Reshaping a minibinder for a plant peptidylprolyl isomerase

The starting design is a 63-residue, three-helix minibinder against a peptidylprolyl isomerase from land plants. The structures and binding effects here are all computed, and none of these binders has been made or tested.

Target sequence: MGVEKQVIRPGNGPQPRPGQKVTVHCTGYGKNGDLSQKFWSTKDPGQQPFEFTIGKGSVIKGWDEGVLGMQLGEVARLRCSPDYAYGPSGFPAWGIQPNSVLDFEIEVLSAK

Starting binder: MSEEEESWYRALGTLVAMLLSGNLSDEEVEAIFEMARELAKNFPEFEDYVIELFEKVKKKKSQ

In silico complex, binder last:
């Protein structure tokens, strides 16, 4: 299935273009296979919004494809199949088991 | 690049980007290194990429 988006708050700006640097707030869910359990957030103490280059294969497919469909200022929950997220590797340090479906709540702060 | 190879590469790159945006714990650093070693073990063509990744993470951790 890939990535499915549920809009939480519509944005006001353009969608990012491939190759732009996008800055986001992000909260990840799916700890121990439970999509209600947070595993990480840019809003946690000691964290901050992070930047990535979109549409260039440098991040999980769920972000490359999902965030391209989001406007600046939009908040959405992206549900990513395992092959669009961390796949067979998972990330046990955050409680992400191999082949986990993950949700990411993403707010697009800027694209430049 | 195979679908499996691409998946490992993308996952590792994403996790590193997320971790480099904030403070790194020793546990998180070790987890990233383990994942990168598995990538290079399974796909030897990534050995140089993994070396660069180790240096980037070590530099950030030392700040």
């Amino acid at each position: 299935m890939g990535v499915e988006k549920q809009v939480i708050r519509p944005g006001n700006g353009p969608q990012p273009r491939p190759g732009q640097k996008v800055t986001v707030h992000c909260t990840g869910y799916g700890k121990n296979g439970d999509l209600s359990q947070k595993f990480w957030s840019t809003k946690d103490p000691g964290q901050q919004p992070f930047e990535f280059t979109i549409g260039k294969g440098s991040v999980i497919k769920g972000w490359d494809e999902g965030v391209l469909g989001m406007q600046l200022g939009e908040v959405a929950r992206l549900r990513c199949s395992p092959d669009y997220a961390y796949g067979p590797s998972g990330f046990p340090a955050w409680g992400i088991q191999p082949n986990s479906v993950l949700d990411f709540e993403i707010e697009v702060l800027s694209a430049k | 690049m195979s679908e499996e190879e691409e998946s490992w590469y993308r996952a590792l790159g994403t996790l590193v980007a997320m971790l480099l945006s904030g403070n790194l714990s020793d546990e998180e650093v070790e987890a990233i290194f383990e994942m990168a070693r598995e990538l290079a073990k399974n796909f030897p063509e990534f050995e140089d990429y993994v070396i660069e990744l180790f240096e980037k993470v070590k530099k950030k951790k030392s700040q």

Helix 1 provides most of the starting interface. Binder R10 forms a salt bridge with target D64, T14 hydrogen-bonds to the target's I60 backbone, and L15, M18 and L19 settle among target aromatics, including W40, Y86, F91 and W94. Helix 2 leans on target F91 and W94.

Each trial modifies the working design, the best so far, and is compared with it. Substitutions are always in the binder, and the residues they touch are the target's.

Q: The first trial changes S to Q at position 21 and M to F at 35. S21 grazes W40, Q47 and Q48, while M35 grazes S89 and G90. What happens?

A: Predicted affinity increases, and both are kept. Q21 packs against F50 and E51 and hydrogen-bonds with Q48 and the E51 backbone, while F35 rests on S89. Either could help by firming up a marginal contact.

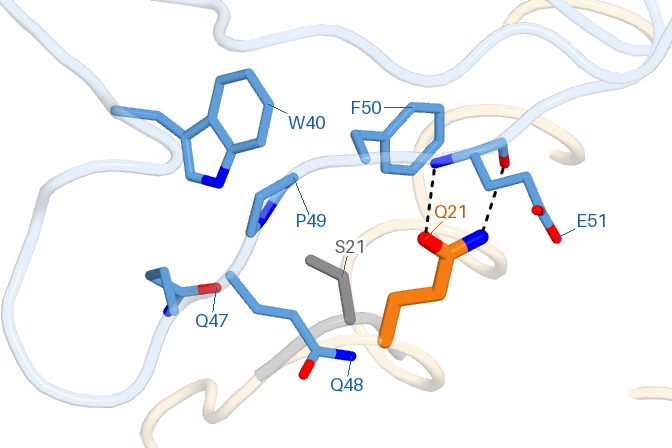
S to Q at 21 near target Q48, F50 and E51, with the old side chain gray, the new orange and the target blue. Only one of the repeated predictions is pictured each time, with dashes for its possible hydrogen bonds; the text goes by what most predictions agree on, which may be fewer bonds.

Q: What about T to K at position 14 with L to Y at 24? T14 bonds to the I60 backbone and touches W63; L24 brushes Q47 and W94.

A: Predicted affinity decreases sharply, and no reliable pose emerges. A long, charged lysine may not fit threonine's spot, though the tyrosine could also be responsible.

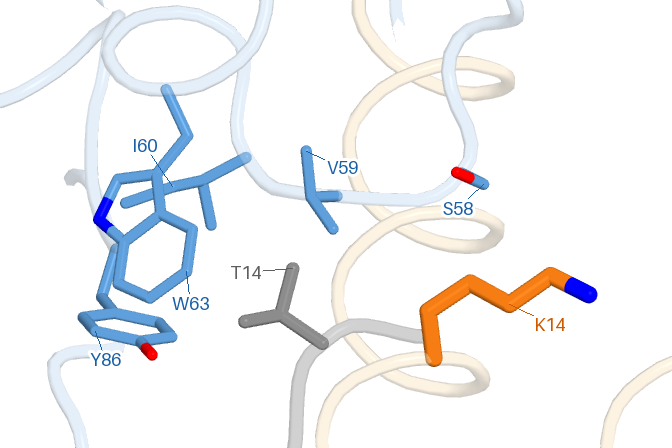
T to K at 14, with target I60, W63 and Y86.

Q: R10 lies along G57 and V59 through K61, bonding to the V59 backbone and pairing with D64. A31 touches F91. How does R to Q at position 10 fare with A to M at 31?

A: The pair decreases predicted affinity. M31 adds P92 and A93, but Q10 retains only G57 and K61. Losing arginine's salt bridge and hydrogen bond is the likely cost.

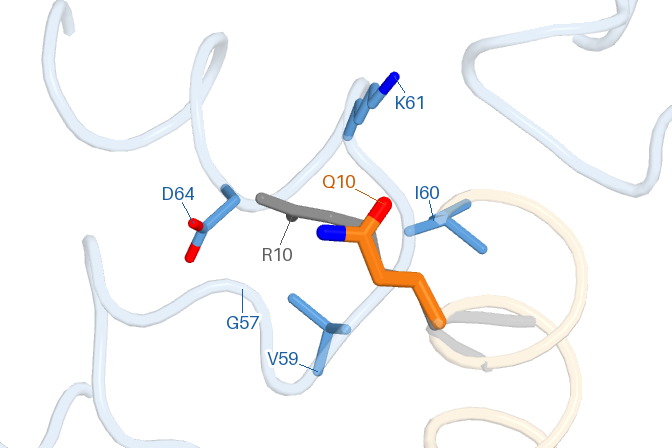
R to Q at 10, with target V59, K61 and D64.

Q: L15 nestles among Y86, F91 and W94, and I32 meets F91. What comes of L to I at position 15 and I to Y at 32?

A: A large decrease in predicted affinity. I15 loses W94, and Y32 hardly reaches F91. Isoleucine branches closer to the backbone than leucine and may fill this aromatic hollow less well.

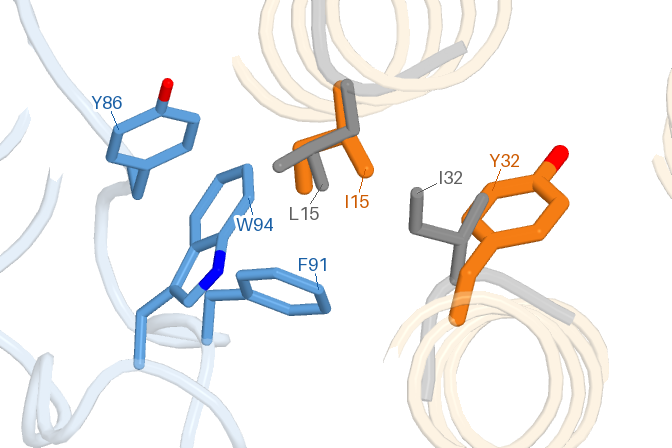
L to I at 15 and I to Y at 32, with target Y86, F91 and W94.

Q: Next come E to R at position 3, E to L at 6, Q to A at 21 and E to S at 28. E3 has no lasting contact, E6 skims K61, Q21 holds Q48, F50 and E51, and E28 bonds to W94. The result?

A: Predicted affinity decreases. S28 preserves the W94 bond and L6 skims G57, but A21 gives up E51 and R3 sits near the similarly charged K61. Either of those last two could hurt.

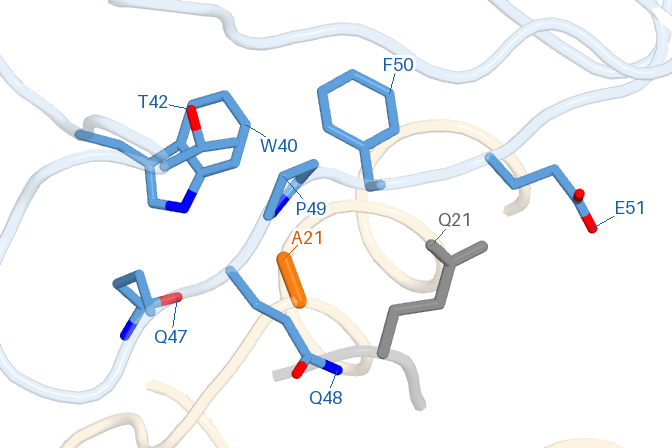
Q to A at 21, with target Q48, F50 and E51.

Q: What if L goes to Y at position 15, amid Y86, F91 and W94, and E goes to P at 28, beside W94?

A: Predicted affinity decreases steeply. Y15 gains a bond to the G90 backbone and P28 touches F91, but both lose W94, and binder N23 changes partners. Weaker engagement of that tryptophan is a plausible cause.

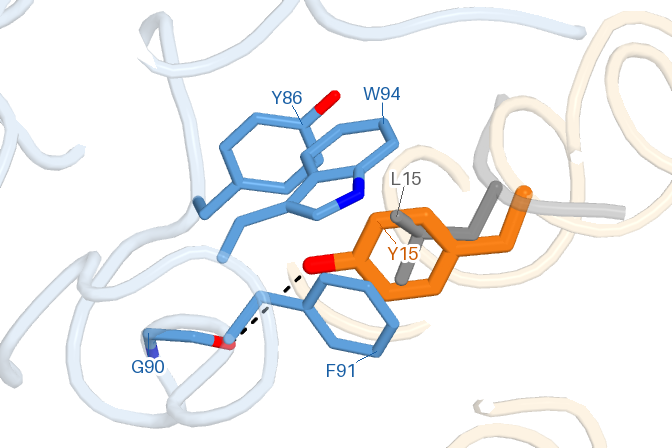
L to Y at 15, with target Y86, G90, F91 and W94.

Q: F35 rests on S89. What does F to Q at position 35 do alone?

A: It decreases predicted affinity, although Q35 hydrogen-bonds to S89. Binder Q21 and N23 also lose some contact. The ring's packing seems worth more than a polar bond that competes with water.

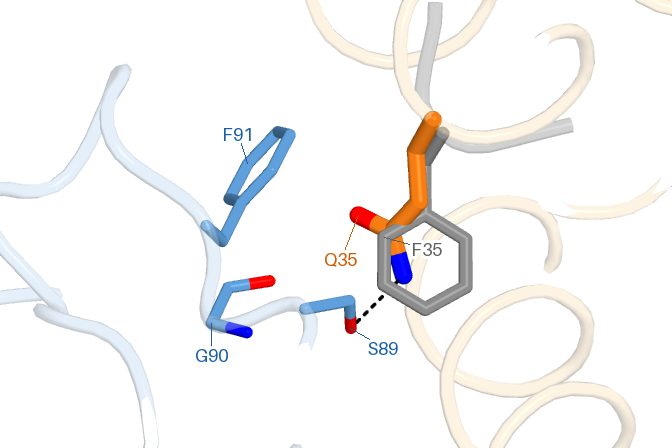
F to Q at 35, with target S89, G90 and F91.

Q: This trial combines R to T at position 10, T to Y at 14, M to W at 18 and A to V at 31. The originals contact, respectively, D64 and the loop before it; I60 and W63; W40, W63 and W94; and F91. How does it go?

A: Predicted affinity decreases greatly, with no trustworthy pose. Two bulky rings may crowd the interface just as the salt bridge disappears, but the causes cannot be separated.

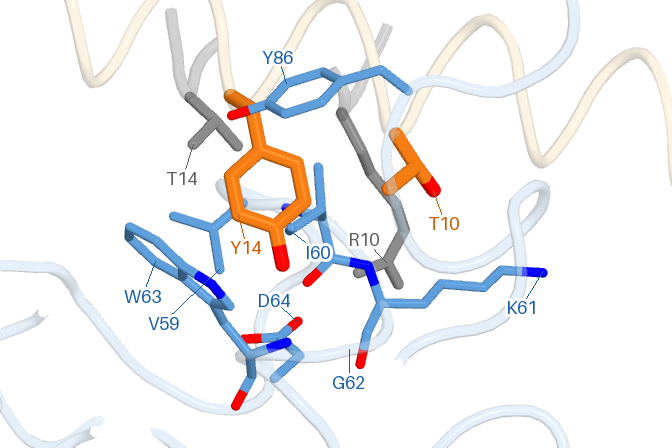
R to T at 10 and T to Y at 14, overlaid on the earlier pose, with target I60, W63 and D64.

Q: S7 only just reaches D83. What follows from S to R at position 7?

A: An increase in predicted affinity, so R7 joins the working design. It lies against D83, G87 and P88, and binder F35 picks up F91. Greater reach probably helps, perhaps aided by the opposite charge of D83.

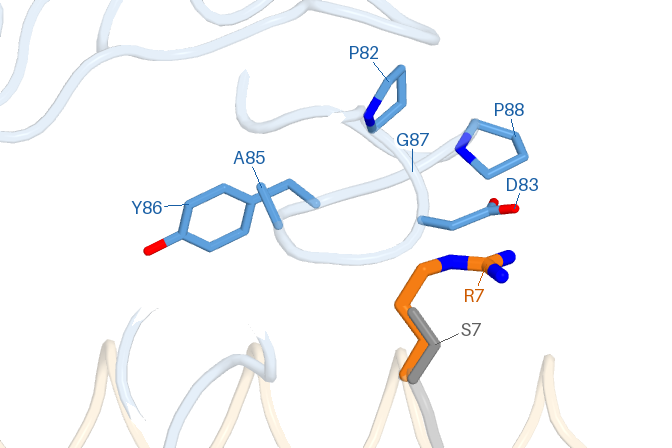
S to R at 7, with target D83, G87 and P88.

Q: Now take R to I at position 7, M to L at 18, N to L at 23 and A to G at 31. R7 covers D83, G87 and P88; M18 meets W40, F50, W63 and W94; N23 meets G46 and Q47; A31 touches F91. What is the effect?

A: Predicted affinity increases, and all four carry forward. I7 keeps only D83, L18 loses W63 and G31 makes little contact. L23, however, packs against Q47, Q48 and F50, with backbone bonds to W40 and Q47, and binder E4 reaches P88. Burying leucine at 23 may outweigh the losses. Position 7 apparently does not require a charge.

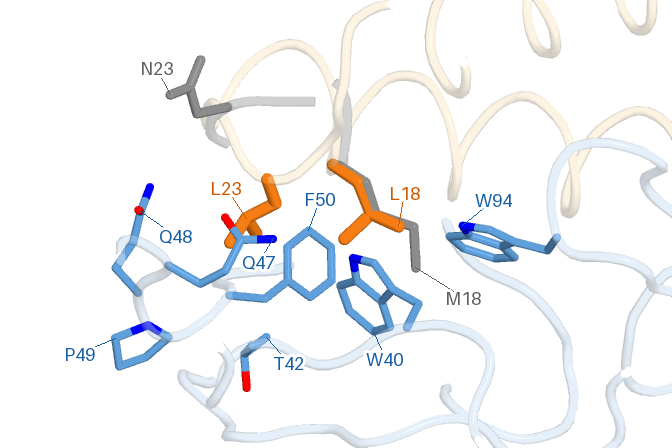
N to L at 23 and M to L at 18, the old binder overlaid on the new pose, with target W40, Q47, F50 and W94.

Q: With E4 against P88 and I7 against D83, how do E to M at position 4 and I to K at 7 perform?

A: Predicted affinity decreases substantially. M4 nearly leaves P88, K7 touches D83 without a salt bridge, and binder R10 loses I60. These modest shifts do not fully explain the drop.

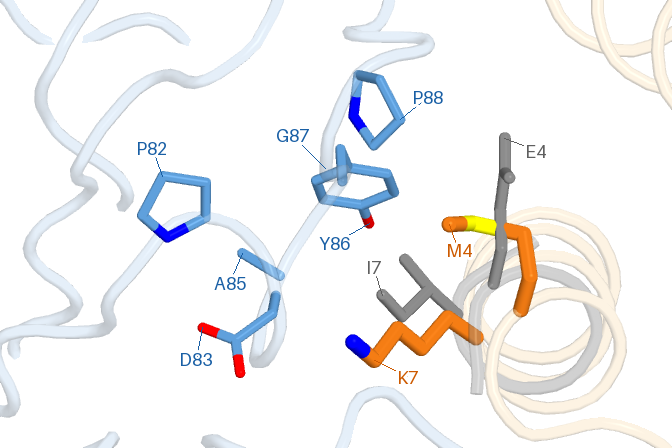
I to K at 7 and E to M at 4, with target D83 and P88.

Q: E6 skims K61, while Q21 touches F50 and bonds with Q48 and E51. What about E to R at position 6 and Q to E at 21?

A: Here predicted affinity decreases. E21 keeps glutamine's contacts, and R6 has no stable partner. Charge may be the reason, since an acid now sits beside target E51 and another has left target K61.

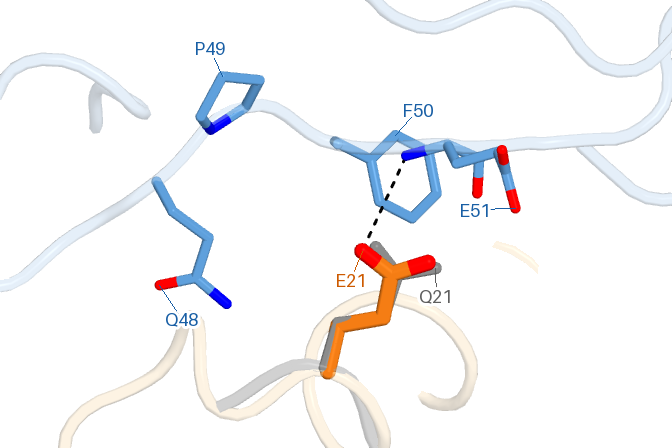
Q to E at 21, with target Q48, F50 and E51.

Q: Neither E38 nor the binder's own K61 consistently touches the target. What happens with E to R at position 38 and K to R at 61?

A: Predicted affinity increases, and both stay. R38 hydrogen-bonds to the S89 backbone, while R61 in helix 3 still lacks a partner. The likelier contributor is R38, a long donor reaching a backbone oxygen.

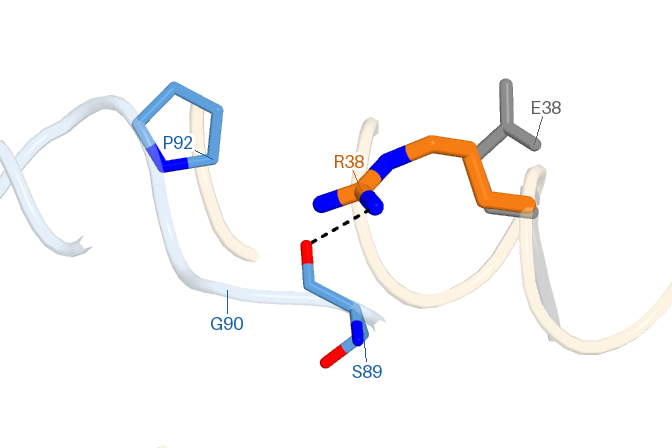
E to R at 38, with target S89, G90 and P92.

Q: A11 sits against Y86, and Q21 against Q48, F50 and E51. What of A to K at position 11 with Q to S at 21?

A: The decrease in predicted affinity is large, and the model cannot place the binder with confidence. Lysine may crowd Y86, and serine may be too short to bond with E51.

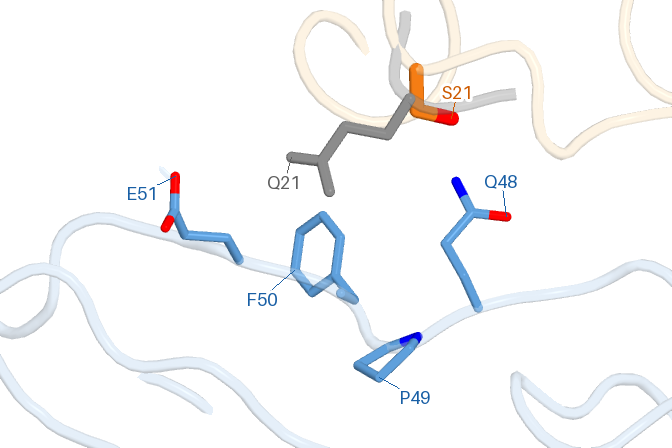
Q to S at 21, overlaid on the earlier pose, with target Q48, F50 and E51.

Q: G13 grazes S58, and L53 in helix 3 has no regular target contact. How do G to K at position 13 and L to V at 53 fare?

A: They increase predicted affinity and enter the working design. K13 bonds to the G57 backbone, though binder I32 loses F91. Replacing glycine may also steady helix 1. Any effect of V53 would be indirect.

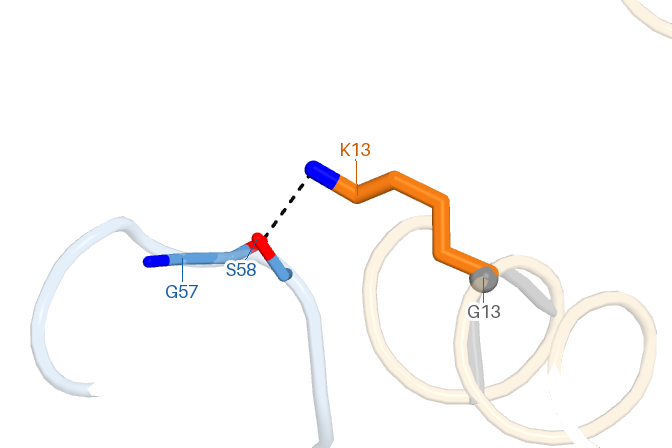
G to K at 13, with target G57 and S58.

Q: Consider L to T at position 18, Q to H at 21, G to I at 31 and F to Y at 35. L18 meets W40, F50 and W94; Q21 holds Q48, F50 and E51; G31 brushes F91 and A93; F35 covers S89 and F91. What results?

A: Predicted affinity decreases heavily. Y35 adds bonds to the S89 and G90 backbones and I31 only brushes A93, while T18 loses F50 and H21 loses both hydrogen bonds. A small polar residue at 18 probably suits its aromatic surroundings poorly.

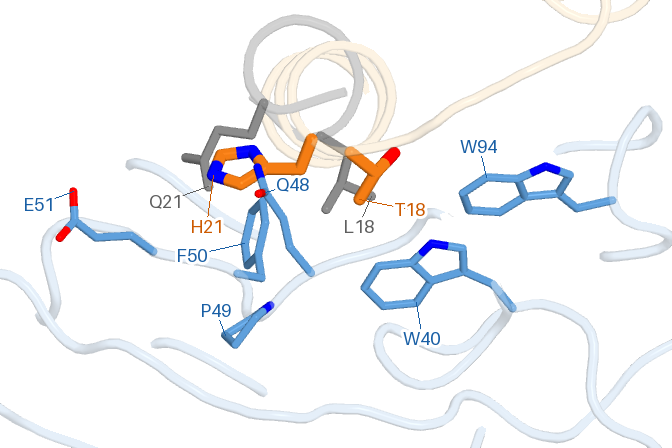
Q to H at 21 and L to T at 18, with target W40, F50, E51 and W94.

Q: What if L to I at position 15, among Y86, F91 and W94, is paired with Q to S at 21, beside Q48, F50 and E51?

A: Predicted affinity decreases by a wide margin. I15 retains only F91, and S21 loses the E51 bond. Both substitutions appeared in earlier large drops, which casts suspicion on each, though neither is tried alone.

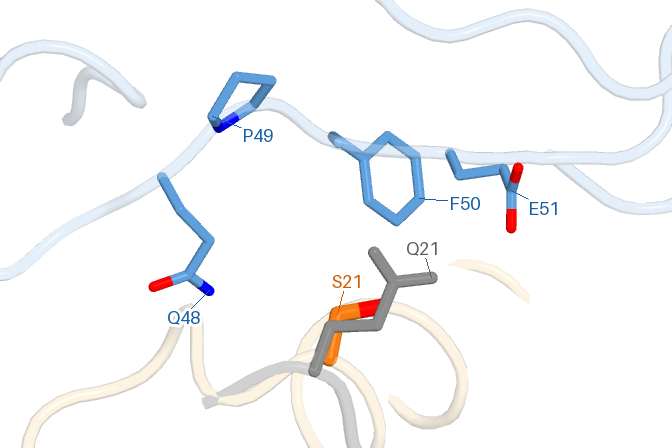
Q to S at 21, with target Q48, F50 and E51.

Q: Another trial makes R to V at position 10, Q to K at 21, L to Y at 23 and G to M at 31. R10 pairs with D64, Q21 bonds to E51, L23 packs against T42, Q47, Q48 and F50, and G31 brushes F91 and A93. The outcome?

A: A steep decrease in predicted affinity. M31 packs against F91, P92 and A93, but V10 loses the salt bridge, K21 loses E51 and Y23 keeps only a backbone bond to Q47. Added packing at 31 seems unable to offset three weakened anchors.

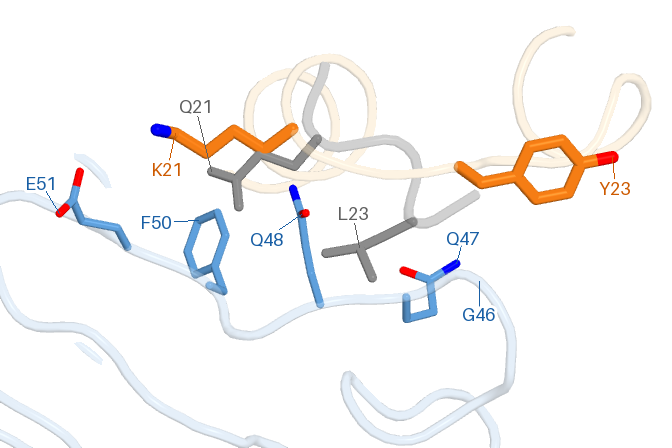
L to Y at 23 and Q to K at 21, the old binder overlaid on the new pose, with target Q47, F50 and E51.

Q: A11 touches Y86 and A17 touches F50. What do A to K at position 11 and A to D at 17 bring?

A: Predicted affinity decreases markedly. Both keep their partners, and K11 adds bonds to S89 and G90, yet binder E4, L18 and F35 each lose a contact. Charged groups may be costly to bury against these rings.

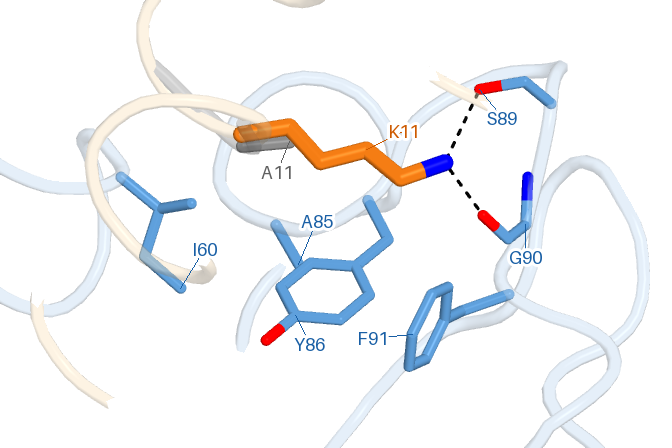
A to K at 11, with target Y86, S89 and G90.

The best design overall comes from trial 15, with a confidently modelled interface and far higher predicted affinity than the start. Its substitutions leave it with I7, K13, L18, Q21, L23, G31, F35, R38, V53 and R61.

Final binder: MSEEEEIWYRALKTLVALLLQGLLSDEEVEGIFEFARRLAKNFPEFEDYVIEVFEKVKKKRSQ

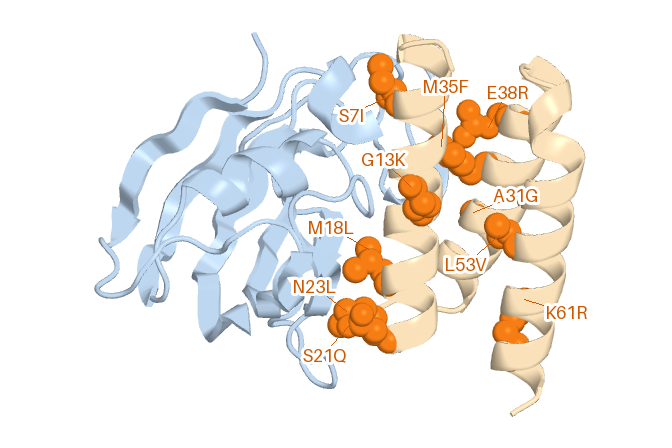
The final complex, with the target pale blue, the binder pale orange and side chains that differ from the start as orange spheres.

What does this target want? Most substitutions came in groups, so individual preferences are inferences. The predictions favor leucines at binder positions 15, 18 and 23 against the target's aromatic surface, small residues at 11 and 17, and threonine at 14. Around that core they favor arginine at 10 for target D64, phenylalanine at 35 over target S89 and F91, and something longer than serine at 7. Q21, K13 and R38 supply side chains long enough to donate hydrogen bonds to the target's backbone.

The predictions disfavor bulk or charge at 11 and 14, an acid at 17, isoleucine or tyrosine at 15, and short or charged residues at 21. They also caution against gaining a hydrogen bond at the expense of packing on the target's aromatics, especially W94.